Designing a minibinder against a TetR-type domain

A protein surface that mixes charged side chains with exposed loops poses a chemical problem: a partner must cover its nonpolar groups without stranding charges or backbone groups away from water. The site considered here, on an HTH tetR-type domain-containing protein, is such a surface. Its helices carry glutamate, aspartate and arginine, while its loops include leucine, isoleucine, phenylalanine and proline.

Target sequence: MSEYVKQAPEASKAPETGGAGPRRVPLTPGARRALEAAGRLFYERGIHAVGVDLIAAEAGVTKKTLYDRFGSKDQIVVEYLADRDERWRAFLADRLERVRAPRSRILAVFDASRDWAERSLPRGCSMINAHAEITDPAHPAYAVITGQKAWMLALFTDLARALAPRRAKSLGRSLMLLHEGGLVAYGMGIFPDAIDHARRDAQALLKAAVRSDG

Starting minibinder, 65 residues: MTPQEELIAAYNRALRRAGQRGASAEEAERIVERYEREFKERFPDEPEAQKMLSARGRRYLAQYR

The predicted pose of the binder on its target:
């Protein structure tokens, strides 16, 4: 039986996730407040350092309310990462809808990532950080983390196909590596223009790829 | 964006632009000190965020040593 090959997302809009993500919880206003508090705490202090008691205190709700709504800290982590992924995809889609040229669309992903990263405390990518903390592959948030990165790889591959069809797969992987390396370096704070540097490297790579796709 | 996010974004942009233009160690230090002071003044009840900005500034300035 052959494996189904996942199609790259359509270049003109944000890629869609395949069907079987982890279970999600509907958000009441109180649950939304709690999720916002959890999100700040998880990002700033790390997931392991933040217990349900601290989230409840920060959100101004009871621990019982958190358990009634979310069921577990693991589920709060799922909602945290999924919410950031949804917001990121919307942020990116908005920017890509304004840009038509294939090369410019690829570079706009780097611009979006720089702008996104600069809006928050400088700890870097939530997904990279969470992956480093969550060592149990049975943790329900693991699928959110790997799904987001798989989605980004598919996006770069799809965008690369519009520019250099015969090199789409290899170019998409190279762009992904540059992008993720930029996020890691930015998050560590070792040079503040890391994402723009990765963008410049991507631009050079695209120029070479177009020349050789002929 | 919230007022806190706006100040954080302005700080991060200032560090990026200073690096891109080859700013001196003295200019880099002035930028870091300016934004750390402003953040503490405007958001005194955010000690964890203050610590994160200070750590970012230290990492940035280390490139001049």
């Amino acid at each position: 039986m052959s494996e189904y090959v996942k199609q790259a997302p359509e270049a003109s809009k944000a890629p869609e996730t395949g069907g079987a993500g982890p279970r999600r919880v509907p958000l009441t206003p109180g649950a939304r407040r709690a999720l916002e508090a959890a999100g700040r705490l998880f990002y700033e202090r790390g997931i392991h350092a933040v217990g349900v008691d601290l989230i409840a205190a920060e959100a101004g709700v009871t621990k019982k309310t958190l358990y009634d709504r979310f069921g577990s800290k693991d589920q709060i982590v799922v909602e945290y990462l999924a919410d950031r992924d949804e917001r990121w995809r919307a942020f990116l889609a908005d920017r890509l809808e304004r840009v038509r040229a294939p090369r410019s669309r690829i570079l706009a992903v780097f611009d979006a990532s720089r702008d996104w990263a600069e809006r928050s405390l400088p700890r870097g990518c939530s997904m990279i950080n969470a992956h480093a903390e969550i060592t149990d592959p049975a943790h329900p948030a693991y699928a959110v983390i790997t799904g987001q990165k798989a989605w980004m790889l598919a996006l770069f591959t799809d965008l690369a196909r519009a520019l250099a069809p015969r090199r789409a797969k290899s170019l998409g992987r190279s762009l992904m590596l540059l992008h993720e390396g930029g996020l890691v370096a930015y998050g560590m704070g070792i040079f503040p223009d890391a994402i723009d540097h990765a963008r410049r490297d991507a631009q050079a790579l695209l120029k070479a790829a177009v020349r050789s796709d002929g | 964006m919230t007022p806190q996010e706006e100040l954080i974004a302005a700080y991060n942009r200032a560090l990026r632009r200073a690096g891109q233009r080859g700013a001196s160690a003295e200019e880099a230090e002035r930028i870091v000190e300016r934004y750390e002071r402003e953040f503490k003044e405007r958001f005194p009840d955010e000690p964890e965020a203050q610590k994160m900005l200070s750590a970012r500034g230290r990492r940035y300035l280390a490139q001049y040593r």

All structures here are computed, and calculation rather than experiment decides whether a mutation helps, harms or leaves binding alone.

The starting binder meets the target mainly through two helices. Helix 1 runs past target residues Glu118 to Leu121 and reaches Pro192, Asp193 and Asp196, while helix 3 faces target Glu44, Leu121 to Arg123, and the stretch from Tyr186 to Pro192. Each trial mutates the reference, meaning the best binder so far, and is compared with it.

1. Valine in place of Ile8, with glutamine in place of Met52, leaves the design about level in the prediction. On helix 1, valine keeps isoleucine's contacts with target Ser120 and Leu121. On helix 3, glutamine still touches target Leu121 but trades packing against Glu44 and Arg123 for a hydrogen bond to the Glu44 backbone. Neither mutation is kept.

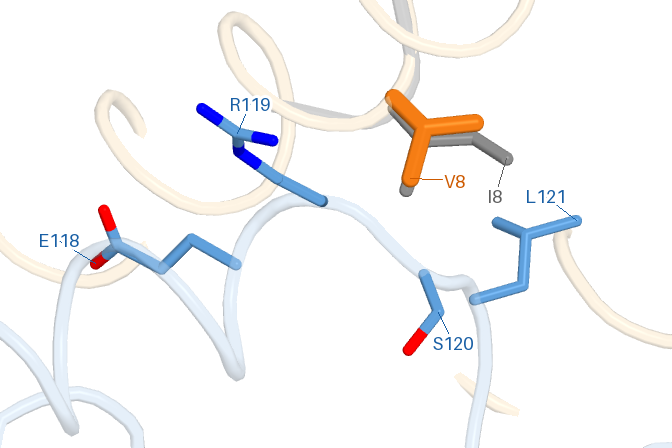
Valine in place of Ile8 near target Ser120 and Leu121, with the old side chain gray, the new one orange and target residues blue. In every panel, a dashed line is a polar contact in that particular model; a bond that most other predictions lack is treated as absent in the text.

2. Alanine in place of Ile8, methionine in place of Gly19 and leucine in place of Met52 come out far behind. The variant cannot be placed reliably on the target, so its contacts are unknown. Ile8 and Met52 both touch target Leu121 in the reference, but the loss cannot be assigned to any one mutation.

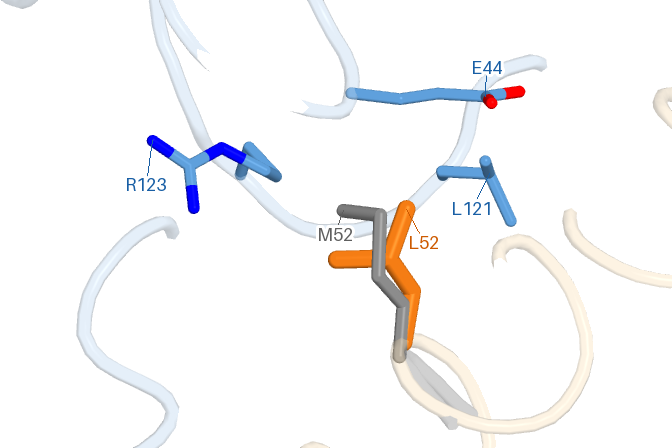
Leucine in place of Met52, overlaid on the reference pose beside target Glu44, Leu121 and Arg123.

3. Methionine in place of Gly19, alone, is far inferior by the score. This helix 1 glycine has no consistent target contact, and the variant finds no dependable binding position. A long side chain may be hard to accommodate as this particular reference sits, though that is an inference.

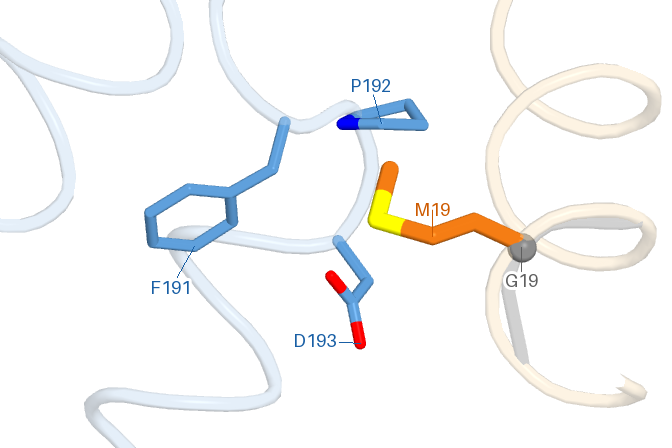
Methionine in place of Gly19, overlaid on the reference pose near target Phe191, Pro192 and Asp193.

4. Lysine in place of Gln20 makes little difference to the prediction. The helix 1 glutamine rests against target Asp193 and hydrogen-bonds to Asp196, whereas lysine holds no lasting contact despite its complementary charge. Nearby opposite charges do not guarantee a salt bridge, and Gln20 stays.

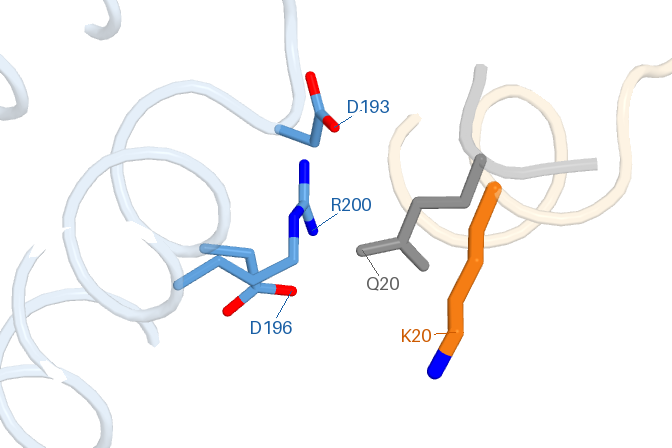
Lysine in place of Gln20, with target Asp193, Asp196 and Arg200.

5. With leucine in place of Met52, the design comes out ahead. Leucine keeps the contacts with target Glu44, Leu121 and Arg123 and adds Pro122. Binder Leu53 also reaches that proline, and binder Ala9 meets target Arg119. A branched, less flexible nonpolar side chain plausibly seats helix 3 better against the loop. This variant becomes the reference.

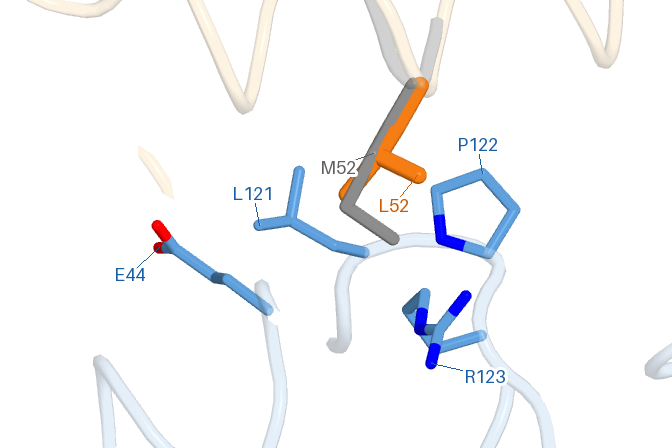
Leucine in place of Met52, with target Glu44 and Leu121 to Arg123.

6. Methionine in place of Gly19 and leucine in place of Ala25 put the design far behind. Neither original residue engages the target steadily, Ala25 being on helix 2, and no trustworthy complex emerges. Trial 3 makes methionine the suspect, but this pair does not separate the two effects.

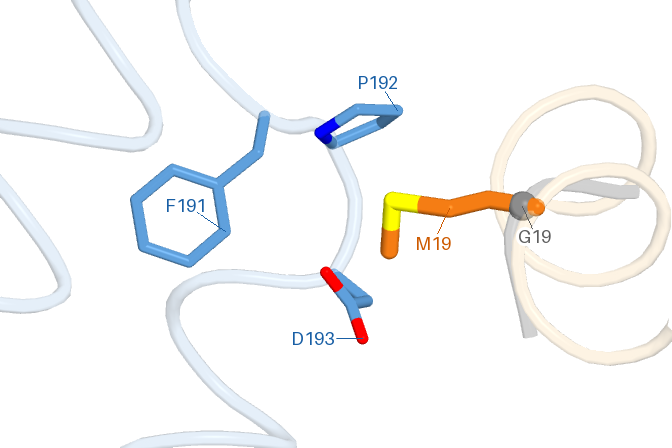
Methionine in place of Gly19, superimposed on the reference pose by target Phe191 to Asp193.

7. Methionine in place of Gly19, now the sole change to the Leu52 reference, is far inferior by the score. Again the binding position is uncertain, leaving no contacts to explain the result. Methionine is enough to cause a large loss in this background, without any change at position 25.

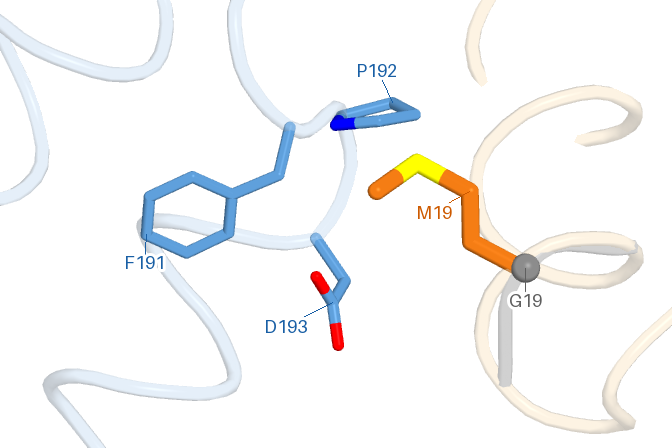
Target Phe191, Pro192 and Asp193 around methionine in place of Gly19, laid onto the reference pose.

8. Arginine in place of Leu52 falls far behind in the prediction. Leucine lies against target Glu44, Leu121, Pro122 and Arg123, while the arginine variant has no reliable placement. Although arginine could in principle pair with the glutamate, it probably brings an unwelcome charge to a nonpolar patch beside target Arg123.

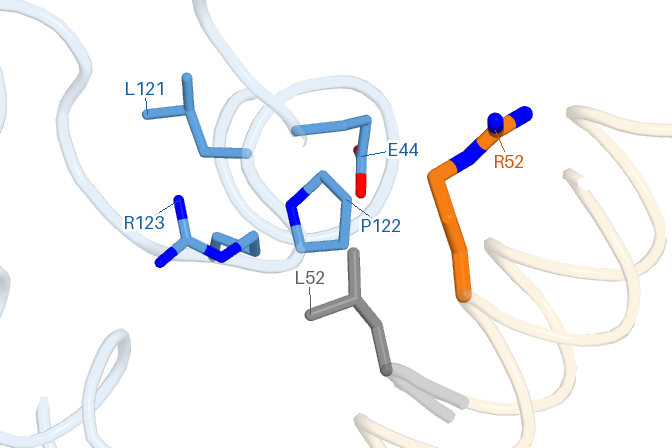
Arginine in place of Leu52, with target Glu44, Leu121, Pro122 and Arg123.

9. Tyrosine in place of Arg56, together with threonine in place of Tyr60, is superior by the score. On helix 3, Arg56 touches target Pro122 and Tyr186 and bonds to the latter's backbone; tyrosine instead lies along Leu121, Pro122 and Arg123. Thr60 gives up target Pro192. Meanwhile binder Arg59 gains hydrogen bonds to the target backbone at Pro122 and Gly187, and binder Gln63 gains one at Gly189. Aromatic rings stack well on proline, which may contribute, but neither mutation is isolated. Both are carried forward.

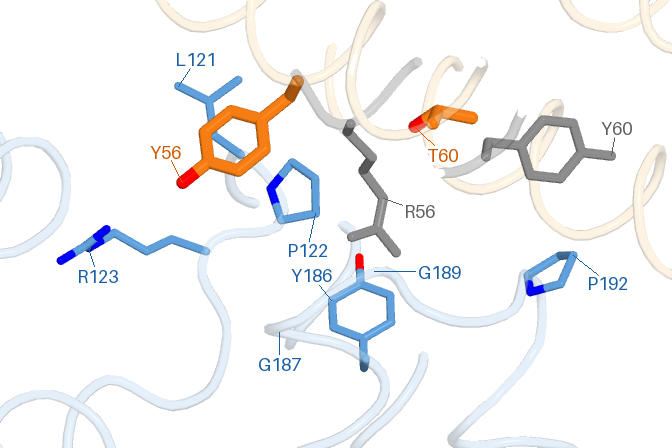
Tyrosine in place of Arg56 and threonine in place of Tyr60, with target Leu121 to Arg123, Tyr186 and Pro192.

10. Asparagine in place of Arg59 roughly ties with the reference. Arginine's bonds from helix 3 to the target backbone at Pro122 and Gly187 give way to a backbone bond at Met188 and packing on Gly189. Elsewhere, binder Leu52 and Tyr56 lose target Leu121, while binder Asn12 gains a bond to target Tyr186. The exchanges appear to cancel, and Arg59 remains.

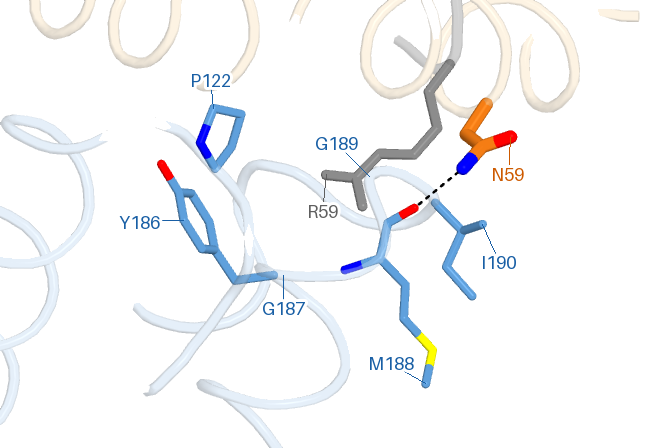
Asparagine in place of Arg59, with target Pro122 and Tyr186 to Ile190.

11. Glutamine in place of Met1, asparagine in place of Arg16 and tyrosine in place of Glu48 prove far inferior by the score. Arg16, on helix 1, forms salt bridges with target Glu118 and Asp196; the shorter, neutral asparagine only hydrogen-bonds to Glu118. At the binder's tip, Gln1 loosens the contact with target Arg119, while Tyr48 on helix 3 adds packing against target Glu44 and Arg45. The lost salt bridges are the likeliest cause, though untested alone.

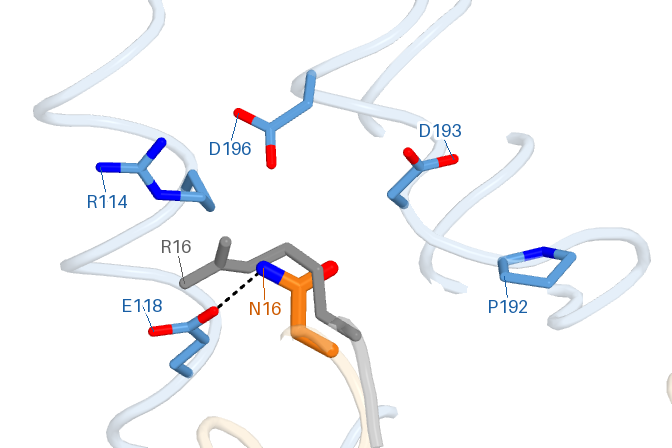
Asparagine in place of Arg16, with target Arg114, Glu118, Asp193 and Asp196.

12. A variant with glutamate in place of Asn12 and aspartate in place of Glu48 comes out far behind. It yields no credible complex. In the reference, Glu48 only grazes target Arg45, but Asn12 on helix 1 hydrogen-bonds to the target backbone at Glu118 and Ser120. A carboxylate cannot donate hydrogen bonds as an amide does and may repel target Glu118, so position 12 is the more plausible source of the loss.

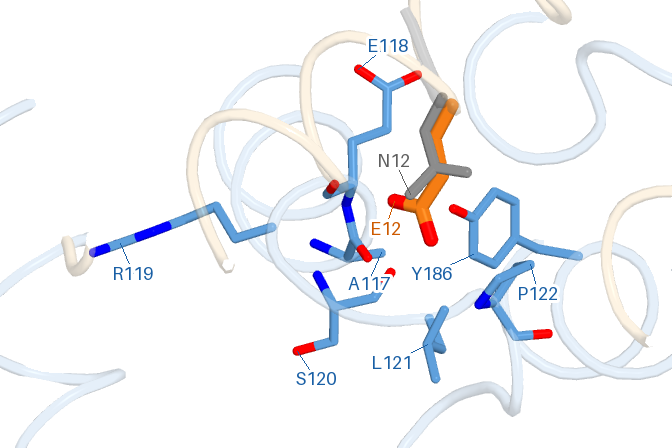
Glutamate in place of Asn12, overlaid on the reference pose beside target Ala117 to Pro122 and Tyr186.

13. Aspartate in place of Glu5, asparagine in place of Leu52 and tyrosine in place of Arg59 are together far inferior by the score. The new contacts cannot be established. Glu5, on helix 1, merely brushes target Arg119, whereas Leu52 covers target Glu44 and Leu121 and Arg59 bonds to the target backbone. Altering both helix 3 contacts at once may be too much, even though each position has accepted a polar replacement before.

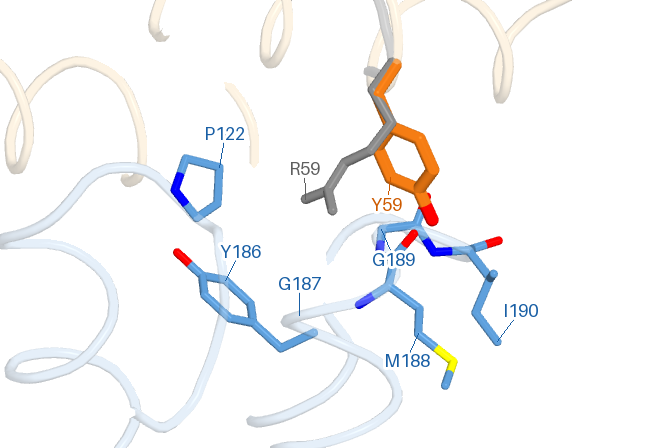
Tyrosine in place of Arg59, laid onto the reference pose near target Pro122 and Tyr186 to Ile190.

14. Glutamate in place of Arg17, methionine in place of Gly19 and tyrosine in place of Thr60 come out ahead. Position 17, on helix 1, has no steady target contact before or after. Where glycine hardly reaches target Pro192, Met19 covers Phe191, Pro192 and Asp193, and Tyr60 meets target Ile190 and Pro192, which threonine leaves untouched. Binder Leu15 and Arg16 also settle against that proline. All three mutations enter the reference. Why does methionine fit now? The earlier Met19 variants also have Tyr60, so that ring alone cannot be the answer. They lack Tyr56 and Glu17, and one inference is that Tyr56 seats the binder in a way that leaves room.

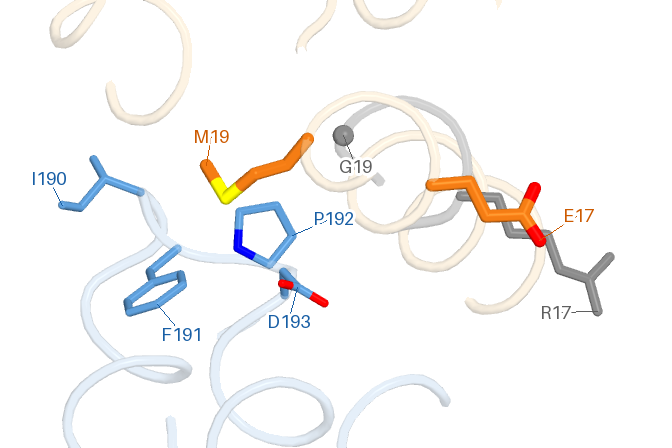
Methionine in place of Gly19 and glutamate in place of Arg17, with target Ile190 to Asp193.

15. Alanine in place of Ile8 and arginine in place of Tyr56 leave the design far behind in the prediction. No dependable arrangement is found. In the reference, both original residues touch target Leu121, from different helices, so the pair may loosen the hold on that loop from two sides.

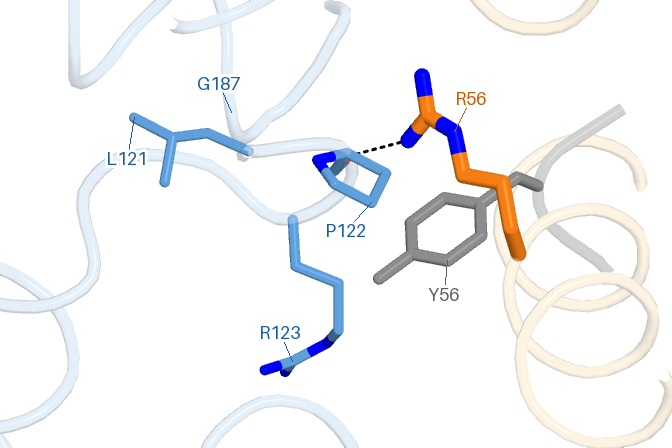
Arginine in place of Tyr56, with target Leu121 to Arg123 and Gly187.

16. Alanine in place of Ile8, by itself, is inferior by the score. It keeps target Leu121 but loses Ser120. Binder Phe39 and Ala49 pick up target Leu121 as binder Tyr56 leaves it, and binder Arg16 and Met19 slip off target Pro192. A methyl group seems too small where valine suffices in trial 1. The drop is milder than in trial 15, suggesting that Arg56 adds to the loss there.

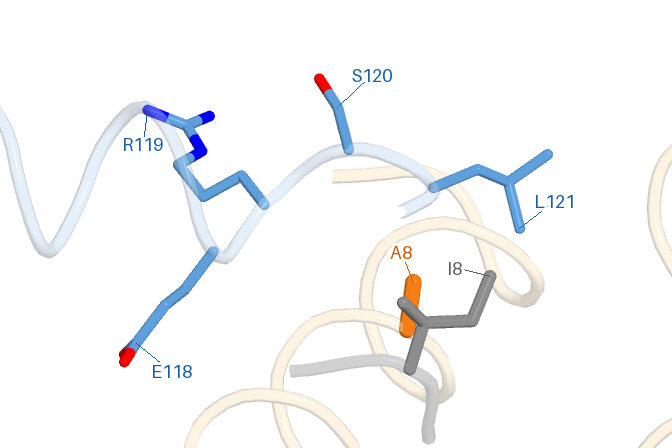
Alanine in place of Ile8, with target Glu118 to Leu121.

17. With alanine in place of Met19, arginine in place of Tyr56 and asparagine in place of Arg59, the design comes out behind. Ala19 keeps only target Pro192. Arg56 retains target Pro122 but leaves Leu121 and Arg123 for Tyr186 and Gly189. It bonds to the target backbone at Tyr186, as Asn59, replacing a loosely engaged arginine, does at Met188. These bonds apparently do not repay the lost packing.

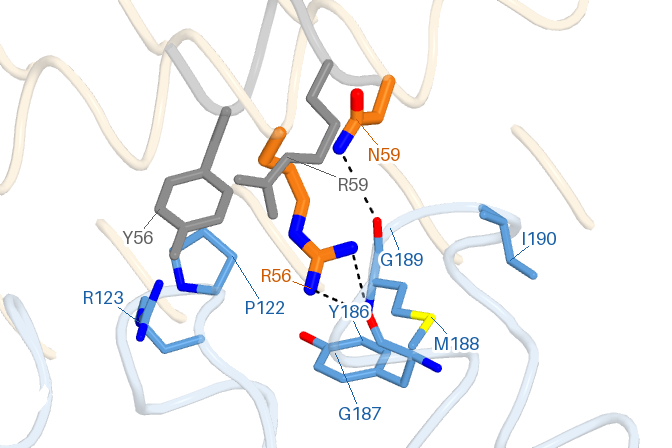
Arginine in place of Tyr56 and asparagine in place of Arg59, with target Pro122, Arg123 and Tyr186 to Ile190.

18. Tryptophan in place of Tyr11 plus valine in place of Leu15 is inferior by the score. Both lie on helix 1. Tyrosine skims target Leu121 whereas tryptophan rests on Pro122, and valine, like leucine, touches target Pro192. However, binder Arg16 loses packing on target Pro192 and Asp196, and binder Gln20 its bond to target Asp193. The helix may shift, but the contacts do not reveal which mutation is responsible. Neither is kept.

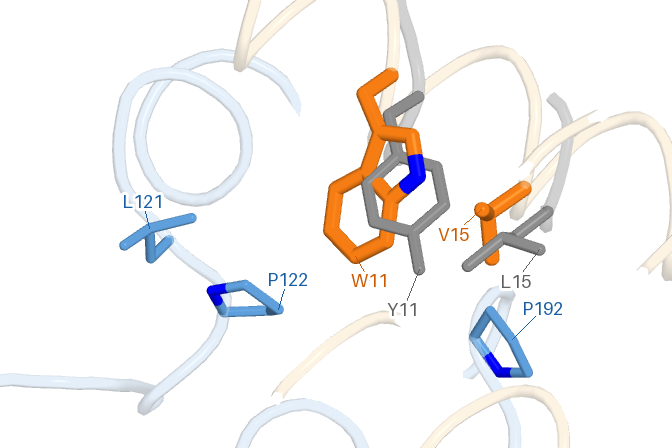
Valine in place of Leu15 and tryptophan in place of Tyr11, with target Leu121, Pro122 and Pro192.

The best design overall is the reference from trial 14, which differs from the start by Glu17, Met19, Leu52 and Tyr56. It comes out far ahead of the starting binder, and its interface is predicted with confidence.

Final sequence: MTPQEELIAAYNRALREAMQRGASAEEAERIVERYEREFKERFPDEPEAQKLLSAYGRRYLAQYR

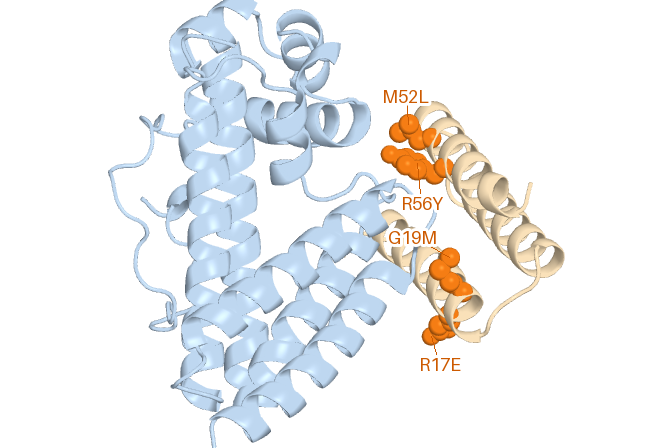
The final complex, with the target pale blue, the binder pale orange and side chains that differ from the start as orange spheres.

The predictions favor a binder that covers two nonpolar loop patches. For the one around target Leu121 and Pro122, they favor a branched nonpolar residue at binder position 8 and tyrosine at 56, with leucine at 52 alongside, resting in the final model on target Glu44. For target Ile190 to Pro192, the favored set is binder Leu15, Met19 and Tyr60, although methionine succeeds only in designs that also carry Tyr56 and Glu17.

Around this packing, the favored design keeps an amide at binder position 12 to bond with the target backbone, and arginine at 16 to bridge target Glu118 and Asp196. Binder positions 20 and 59 appear more forgiving. The predictions argue against alanine at 8 and arginine at 52 and, less directly, against an acid at 12 or a short neutral residue at 16. They also caution against judging bulk at position 19 apart from the rest of the binder.